Editing a minibinder against a conserved domain protein from Desulfovibrio vulgaris

The target sequence: MDRVDVVADLNDPLSCFPDDSVIEIYAHHVLEHVRNFIQLMQEVHRVCMRDSTVTIVVPHYSNQLAYSDPTHVRFFGLYTMCYFVERVFQPFKRKVPDFYIKEKFLLCEVVYDFEPKNTFLGRLFTRRVQLFINANPKRQEFYERYLCRFFPVASVRYVLSPVK

The starting binder, 70 residues long: MRRIRLVAVAPFGAGGALILVFDLDDDDDDDIDEIIDDLREKYPDLTEDQLDNIREALREFAEYRAARAR

Structure prediction before any mutation:
Amino acid sequence: MDRVDVVADLNDPLSCFPDDSVIEIYAHHVLEHVRNFIQLMQEVHRVCMRDSTVTIVVPHYSNQLAYSDPTHVRFFGLYTMCYFVERVFQPFKRKVPDFYIKEKFLLCEVVYDFEPKNTFLGRLFTRRVQLFINANPKRQEFYERYLCRFFPVASVRYVLSPVK
Amino acid sequence: MRRIRLVAVAPFGAGGALILVFDLDDDDDDDIDEIIDDLREKYPDLTEDQLDNIREALREFAEYRAARAR
């Protein structure tokens, strides 16, 4: 049975998908190209069913290619998805506004992903740094506030679940 | 019960996203190489570099799903 594939402009509504029809979304290096990001998150909430997951992987704003790629229109950081999470459920000490959309998500995970190195010792060092920085929200906040400009990270992965 | 998984990627040079739609009730064992071969046929403007990026995205997703299932 053949899979159906869709070419879509994500600045437009996800009209080909019914409400509550999707159990999982994996968006890999897509959302940095979307101008209507807030509206897209509303459409993601609409099409996703209860107990679904949305995984998003995007360049972190400290990645030099995030600003270099001429097709990028949006930049992502530690707090970006928190704007879609009720304030009381935001995982970081720094709180952000939660009123841009009425649809809410839970933010299940935020993980910095440092670019793997070509050598074994480089990969081992990078893995240790990644585990240390990602160990808890306070280390992630400290890293983003003070360190990411001098020791940048390649990408960030967010895992969200819609509140229905 | 319909269980649909979406995998969205942005091919180089394209104006939009490519959304791979998986119906989990219909077919749950597609091989990544078969998916890439199908995309190569359906979208001849995709370069091998773009197809390799899609392959890596599918592989990262499969690894993530396997880790979560444990």
């Amino acid at each position: 049975m053949d899979r159906v594939d869709v070419v879509a402009d994500l600045n437009d509504p996800l009209s080909c998908f019914p409400d509550d029809s999707v159990i999982e979304i994996y968006a890999h290096h897509v959302l940095e190209h979307v101008r209507n990001f807030i509206q897209l998150m509303q459409e993601v909430h609409r099409v996703c069913m209860r107990d679904s997951t949305v995984t998003i992987v995007v360049p972190h704003y400290s990645n030099q290619l995030a600003y270099s790629d001429p097709t990028h229109v949006r930049f992502f950081g530690l707090y970006t998805m928190c704007y879609f999470v009720e304030r009381v459920f935001q995982p970081f000490k720094r709180k952000v506004p939660d009123f841009y959309i009425k649809e809410k998500f839970l933010l299940c995970e935020v993980v910095y992903d440092f670019e793997p190195k070509n050598t074994f010792l480089g990969r081992l060092f990078t893995r240790r740094v990644q585990l240390f920085i990602n160990a808890n929200p306070k280390r992630q906040e400290f890293y983003e506030r003070y360190l990411c400009r001098f020791f940048p990270v390649a990408s960030v992965r967010y895992v969200l679940s819609p509140v229905k | 019960m319909r269980r649909i998984r979406l995998v969205a990627v942005a091919p180089f040079g394209a104006g939009g996203a490519l959304i791979l739609v998986f119906d989990l009730d219909d077919d749950d064992d597609d091989d990544i190489d078969e998916i890439i071969d199908d995309l190569r046929e359906k979208y001849p403007d995709l370069t091998e570099d773009q197809l390799d990026n899609i392959r890596e995205a599918l592989r990262e997703f499969a690894e993530y799903r396997a880790a979560r299932a444990r």

The site centred on two stretches of the target, roughly Arg3 to Leu10 and Val22 to His28. The binder paired a strand with each and brought helices alongside. Every structure and binding outcome here came from prediction, not measurement. Each trial edited the incumbent, the best design so far, and was compared with it.

Trial 1 combined R5K, A8N and A17D. Binder Arg5 had formed a salt bridge with target Glu24, while binder Ala8 and Ala17 paired backbones with the target and rested against its Ala27 and Leu10. Predicted affinity fell far below the incumbent's. No reliable pose emerged; polar groups may have suited those greasy spots poorly.

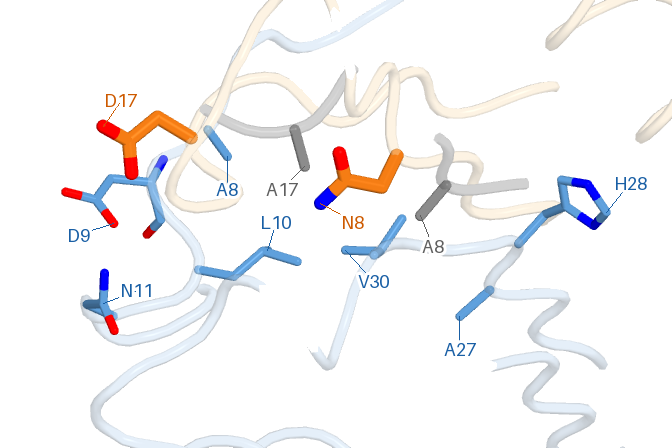
A8N and A17D laid onto the earlier pose near target Leu10 and Ala27, with old side chains gray, new ones orange and target residues blue. In every panel, a dashed line is a polar contact in that particular model; some don't hold up in repeat predictions, and the text doesn't count them.

Trial 2 made one edit, F61Y, where the binder's phenylalanine lay against target Glu24 and Tyr26. The predicted outcome for binding was an improvement, and this became the incumbent. Tyrosine kept the packing and hydrogen-bonded to Glu24, probably the source of the gain. Binder Glu60 and Tyr64 also found hydrogen bonds, although Arg5 lost its salt bridge.

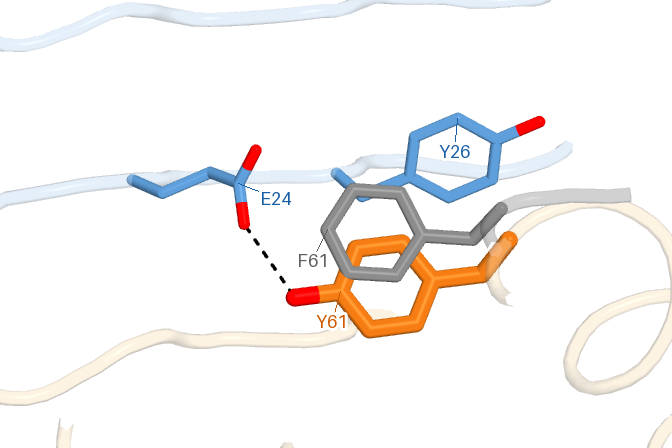
F61Y with target Glu24 and Tyr26.

Trial 3 was A10P, at a binder loop alanine touching target Val30. Modelled engagement of the target waned. Proline still touched Val30, and binder Pro11 reached target His33, so the contacts did not explain the decline.

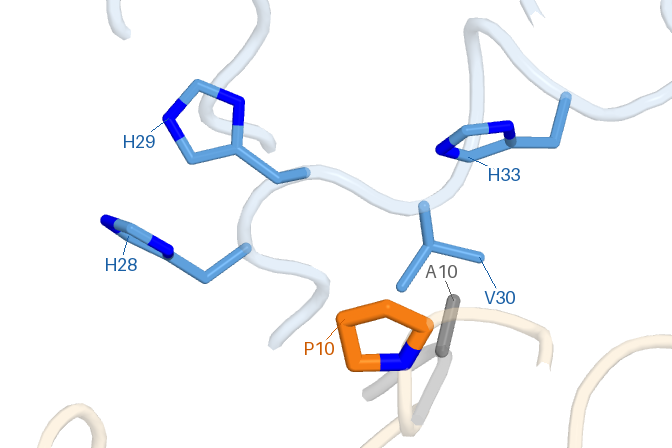
A10P near target Val30 and His33.

Trial 4 brought A17S, K42E and Y61F. Binder Ala17 had touched target Leu10, Lys42 had bonded to target Asp5 and the Arg3 backbone, and Tyr61 to Glu24. Predicted affinity declined. Serine kept alanine's contacts, but Glu42 put negative charge beside Asp5, and Phe61 gave up the hydrogen bond. Either could have hurt.

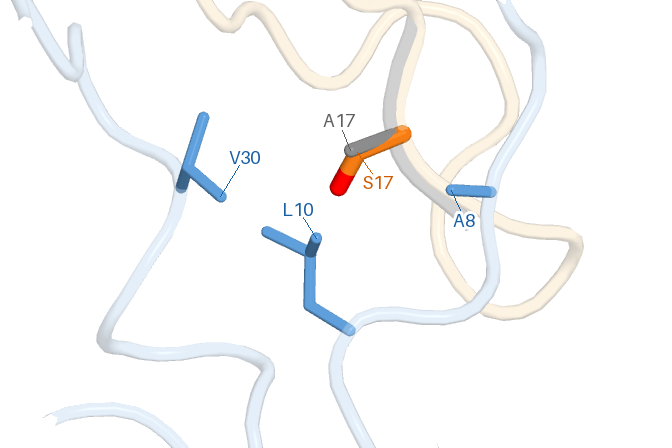
A17S with target Ala8, Leu10 and Val30.

In trial 5 the edits were I19T, D38N and Y61W. Binder Ile19 had paired with target Val6 and leaned on Phe17, Asp38 had grazed target Arg3, and Tyr61 had held Glu24 and Tyr26. The computed result was a large decline in binding. The binder adopted a different pose, with Thr19 at target Tyr26, Asn38 at target Cys16 and Trp61 without a lasting partner. Losing both a greasy anchor and the tyrosine may have unseated it.

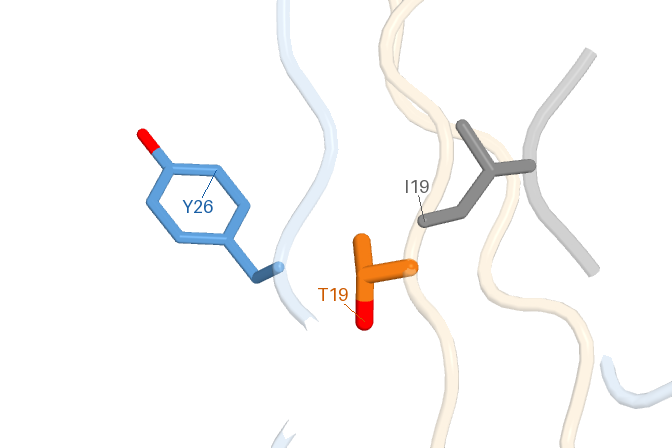
I19T near target Tyr26, with the old binder laid onto the new pose.

Trial 6 tried G16A, L24M and A57Q. Binder Gly16 and Leu24 had only brushed target Ala8 and Ile23, whereas Ala57 sat against His28. The variant was predicted to engage the target less well. The first two positions stayed peripheral, but Gln57 hardly reached His28, and binder Ala8 lost its backbone bond to that histidine. Glutamine was perhaps too long there.

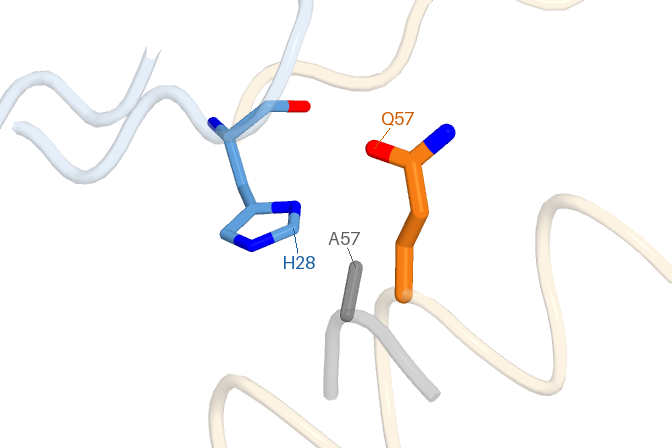
A57Q beside target His28.

Trial 7 joined L6F, A57S and E60R. Binder Leu6 had nestled among target Phe17, Val22 and Ile25; Ala57 and Glu60 both met His28, the glutamate through a hydrogen bond. Expected affinity dropped below the incumbent's. Phe6 kept the same partners, and Ser57 hydrogen-bonded to His28 while Arg60 merely lay against it. The contacts revealed no clear culprit.

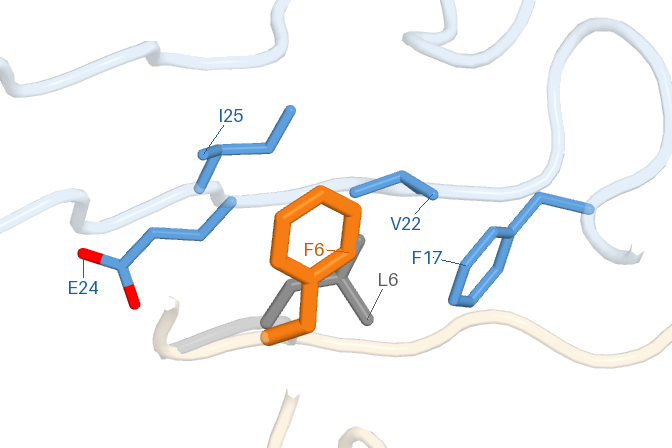
L6F among target Phe17, Val22 and Ile25.

Trial 8 introduced R3P, G16I and Y43F. Binder Arg3 had touched target Met49, Gly16 had skimmed target Ala8, and Tyr43 had rested on Val7. Binding improved in the prediction, and all three edits were carried forward. Pro3 added contact with target Ile23, Phe43 added Asp5, and Ile16 touched only lightly. Extra nonpolar packing plausibly helped, though no edit could be singled out.

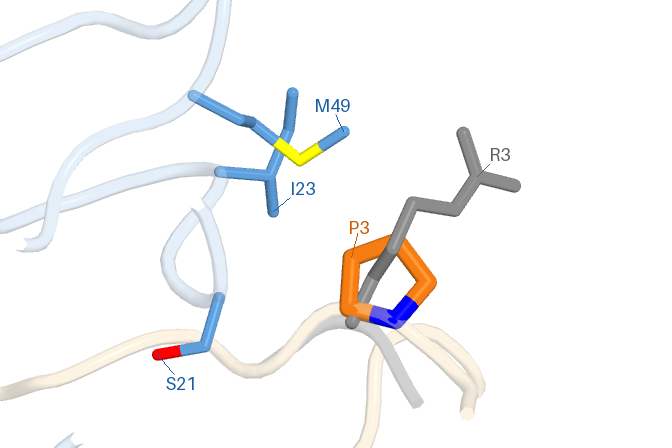
R3P with target Ser21, Ile23 and Met49.

Trial 9 comprised I4V, N53I and E60S. Binder Ile4 had contacted target Phe17 and Val22, Asn53 had no regular partner, and Glu60 hydrogen-bonded to His28. Predicted engagement intensified, making this the incumbent. Val4 kept its backbone pairing but left Phe17, and Ile53 stayed clear of the target. Ser60 hydrogen-bonded to both Tyr26 and His28, suggesting that a short polar side chain fitted there, although it was not tested alone.

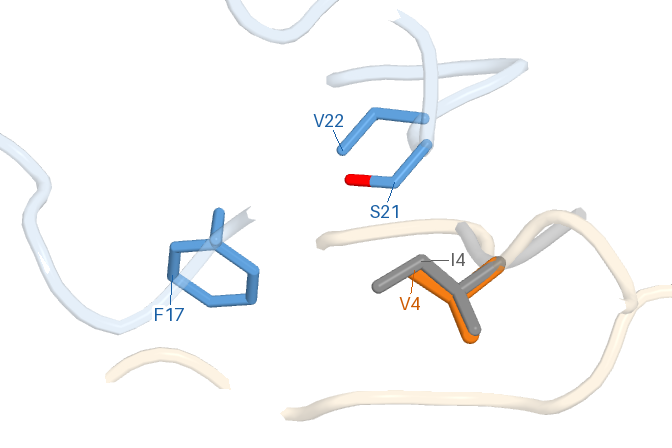
I4V with target Phe17, Ser21 and Val22.

Trial 10 applied G15Q, A17F and A57P. Binder Gly15 had made backbone bonds to target Leu10 and His33, Ala17 had paired with target Ala8, and Ala57 touched His28. Computed affinity fell steeply. Phe17 of the binder spread across target Leu10, Val30 and Val34, but the backbone bonds at positions 15 and 17 vanished. Added bulk probably disrupted the pairing, and Pro57 may have strained its helix.

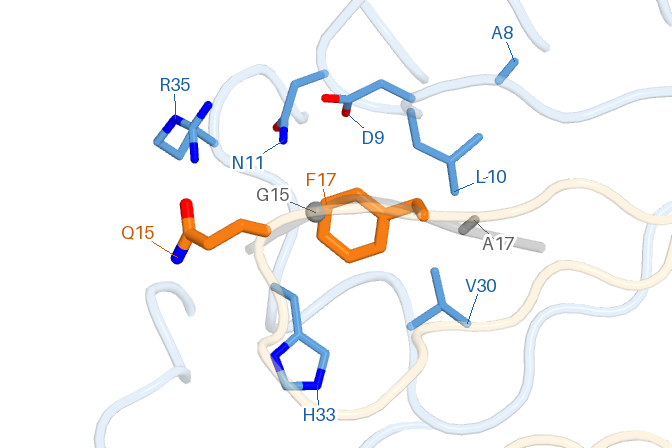
A17F and G15Q near target Ala8, Leu10, Val30 and His33.

Trial 11 grouped A8I, A14G and E41R. Binder Ala8 had touched target Ala27, Ala14 had grazed Asp9, Asn11 and His33, and Glu41 had no steady partner. The predicted outcome for binding was essentially no change, so the incumbent stayed. Ile8 extended to target Ile25 and Val30 with its backbone bonds intact, while the other two remained marginal.

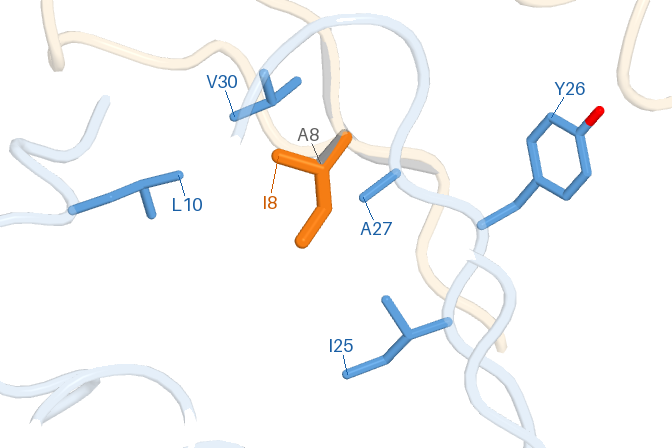
A8I with target Ile25, Ala27 and Val30.

Trial 12 involved V9S, A10P and Y64F. Binder Val9 had brushed target His28 and Val30, Ala10 touched Val30, and Tyr64 lay across Tyr26, Thr55, Arg157 and Val159, hydrogen-bonding to Thr55. Modelled engagement held about level. Ser9 stayed peripheral, Pro10 added target His29, and Phe64 kept the packing without the hydrogen bond. Why proline was tolerated this time was unclear.

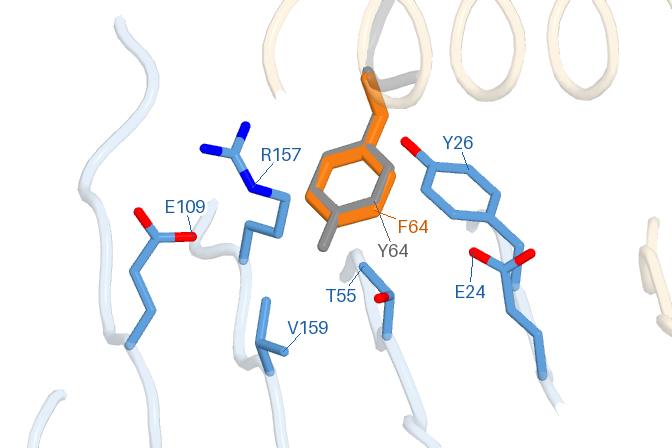
Y64F among target Tyr26, Thr55, Arg157 and Val159.

Trial 13 took A8I alone, replacing the binder alanine next to target Ala27. Predicted affinity scarcely departed from the incumbent's. Isoleucine again reached Ile25 and Val30, so there seemed to be room for a larger hydrophobic group but little reward.

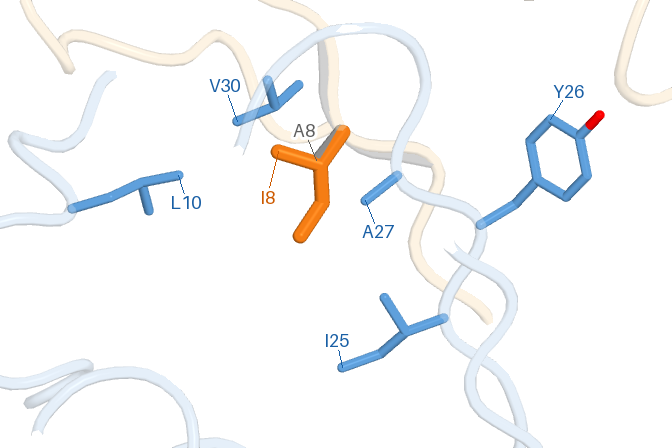
A8I on its own near target Ile25, Ala27 and Val30.

Trial 14 isolated Y64F, removing the binder hydroxyl that bonded to target Thr55. The computed effect on binding was negligible. The ring kept all its packing partners, which suggested that the hydroxyl was dispensable.

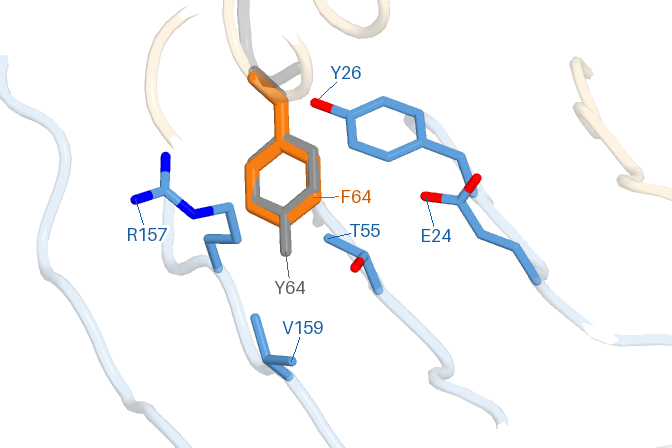
Y64F on its own with target Tyr26, Thr55, Arg157 and Val159.

Trial 15 was F12Y, at a binder loop residue resting on target Val7. Predicted engagement persisted much as before. Tyrosine made the same contact, and its hydroxyl apparently found no partner.

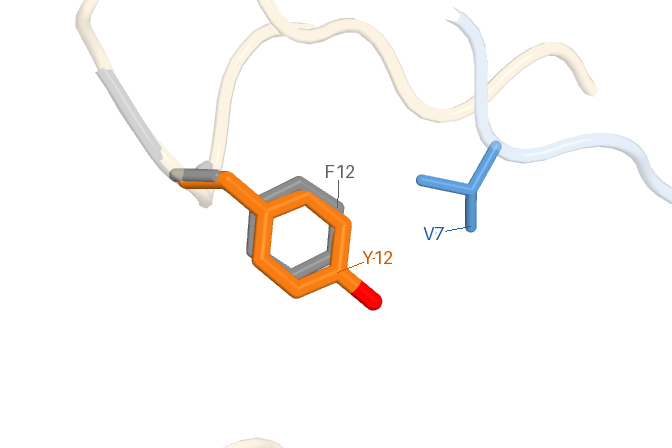
F12Y beside target Val7.

Trial 16 combined V4Y, G15N and S60V. Binder Val4 had touched target Val22, Gly15 had bonded to Leu10 and His33, and Ser60 to Tyr26 and His28. Expected affinity declined. Tyr4 left Val22, Asn15 lost His33 while gaining a bond to Asp9, and Val60 made no hydrogen bonds. Any of these losses might have contributed.

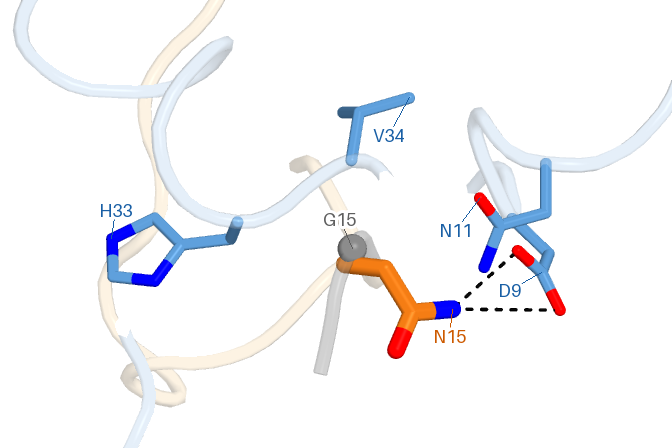
G15N near target Asp9, Asn11 and His33.

Trial 17 made S60L, Y61F and Y64R along one binder helix. These residues had all contacted target Tyr26, and had hydrogen-bonded to His28, Glu24 and Thr55, respectively. The predicted outcome was far weaker binding. Those hydrogen bonds disappeared, and Arg64 abandoned the tyrosine's broad patch for Thr53 and a salt bridge with Glu24. The new charge pairing seemingly could not compensate.

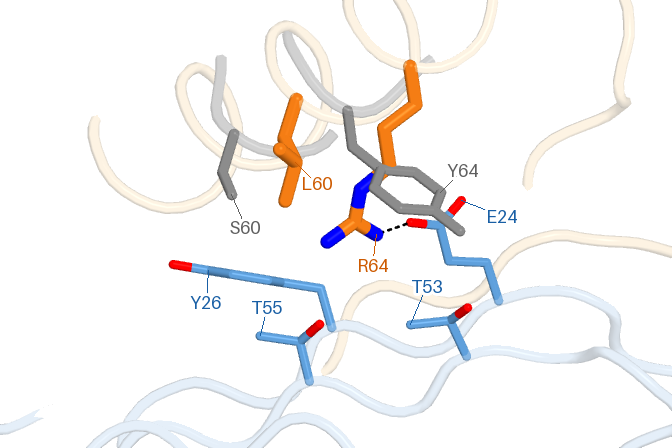
Y64R and S60L near target Glu24, Tyr26, Thr53 and Thr55, with the old binder laid onto the new pose.

Trial 18 was I16G, undoing an earlier edit at a binder residue that now lay against target Asp9. Modelled engagement was about unchanged. Glycine only skimmed target Ala8, implying that trial 8 owed more to Pro3 or Phe43 than to Ile16.

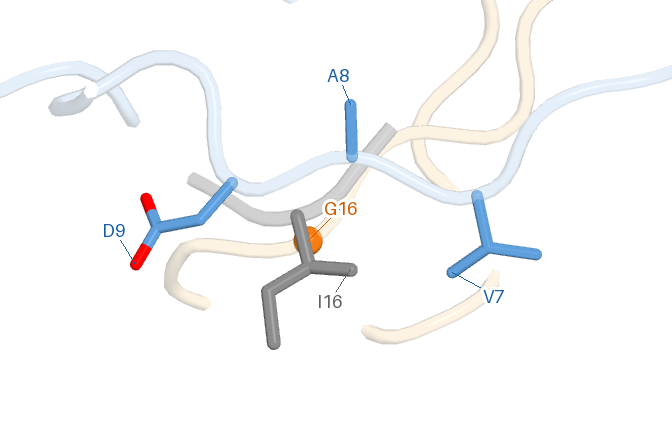
I16G with target Val7, Ala8 and Asp9.

The best design overall came from trial 9. It carried R3P, I4V, G16I, Y43F, N53I, E60S and F61Y, and was predicted to bind far better than the start, with a confidently modelled interface.

Its sequence: MRPVRLVAVAPFGAGIALILVFDLDDDDDDDIDEIIDDLREKFPDLTEDQLDIIREALRSYAEYRAARAR

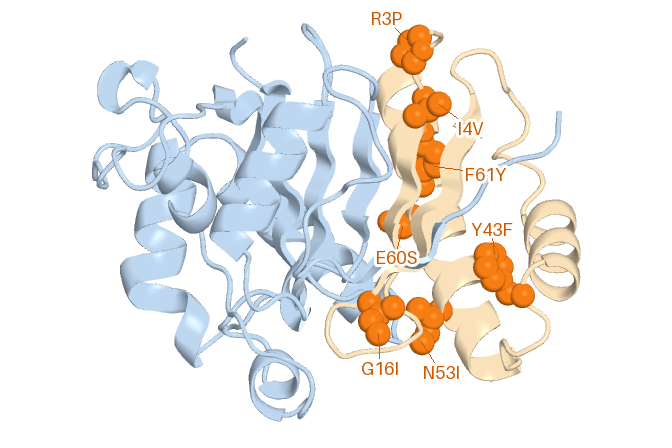
The final complex, with the target pale blue, the binder pale orange and side chains that differ from the start as orange spheres.

What did this target want? The predictions favored backbone pairing through binder positions 4, 6, 8, 17 and 19, with Leu6 and Ile19 against the greasy surface around target Phe17. They favored keeping Gly15 and Ala17 small, Ala57 beside target His28, and Lys42 facing target Asp5. Near target Glu24, Tyr26 and His28, they favored a short polar residue at binder position 60, an aromatic ring at 64, and tyrosine at 61, the only edit that improved predicted binding by itself. Pro3 and Phe43 offered useful-looking nonpolar contact, whereas extra bulk at 8 or 16 earned little.

Judging from combined edits, and so less certainly, the predictions argued against polar residues at 8, 17 and 19, negative charge beside target Asp5, and added bulk that cost backbone hydrogen bonds.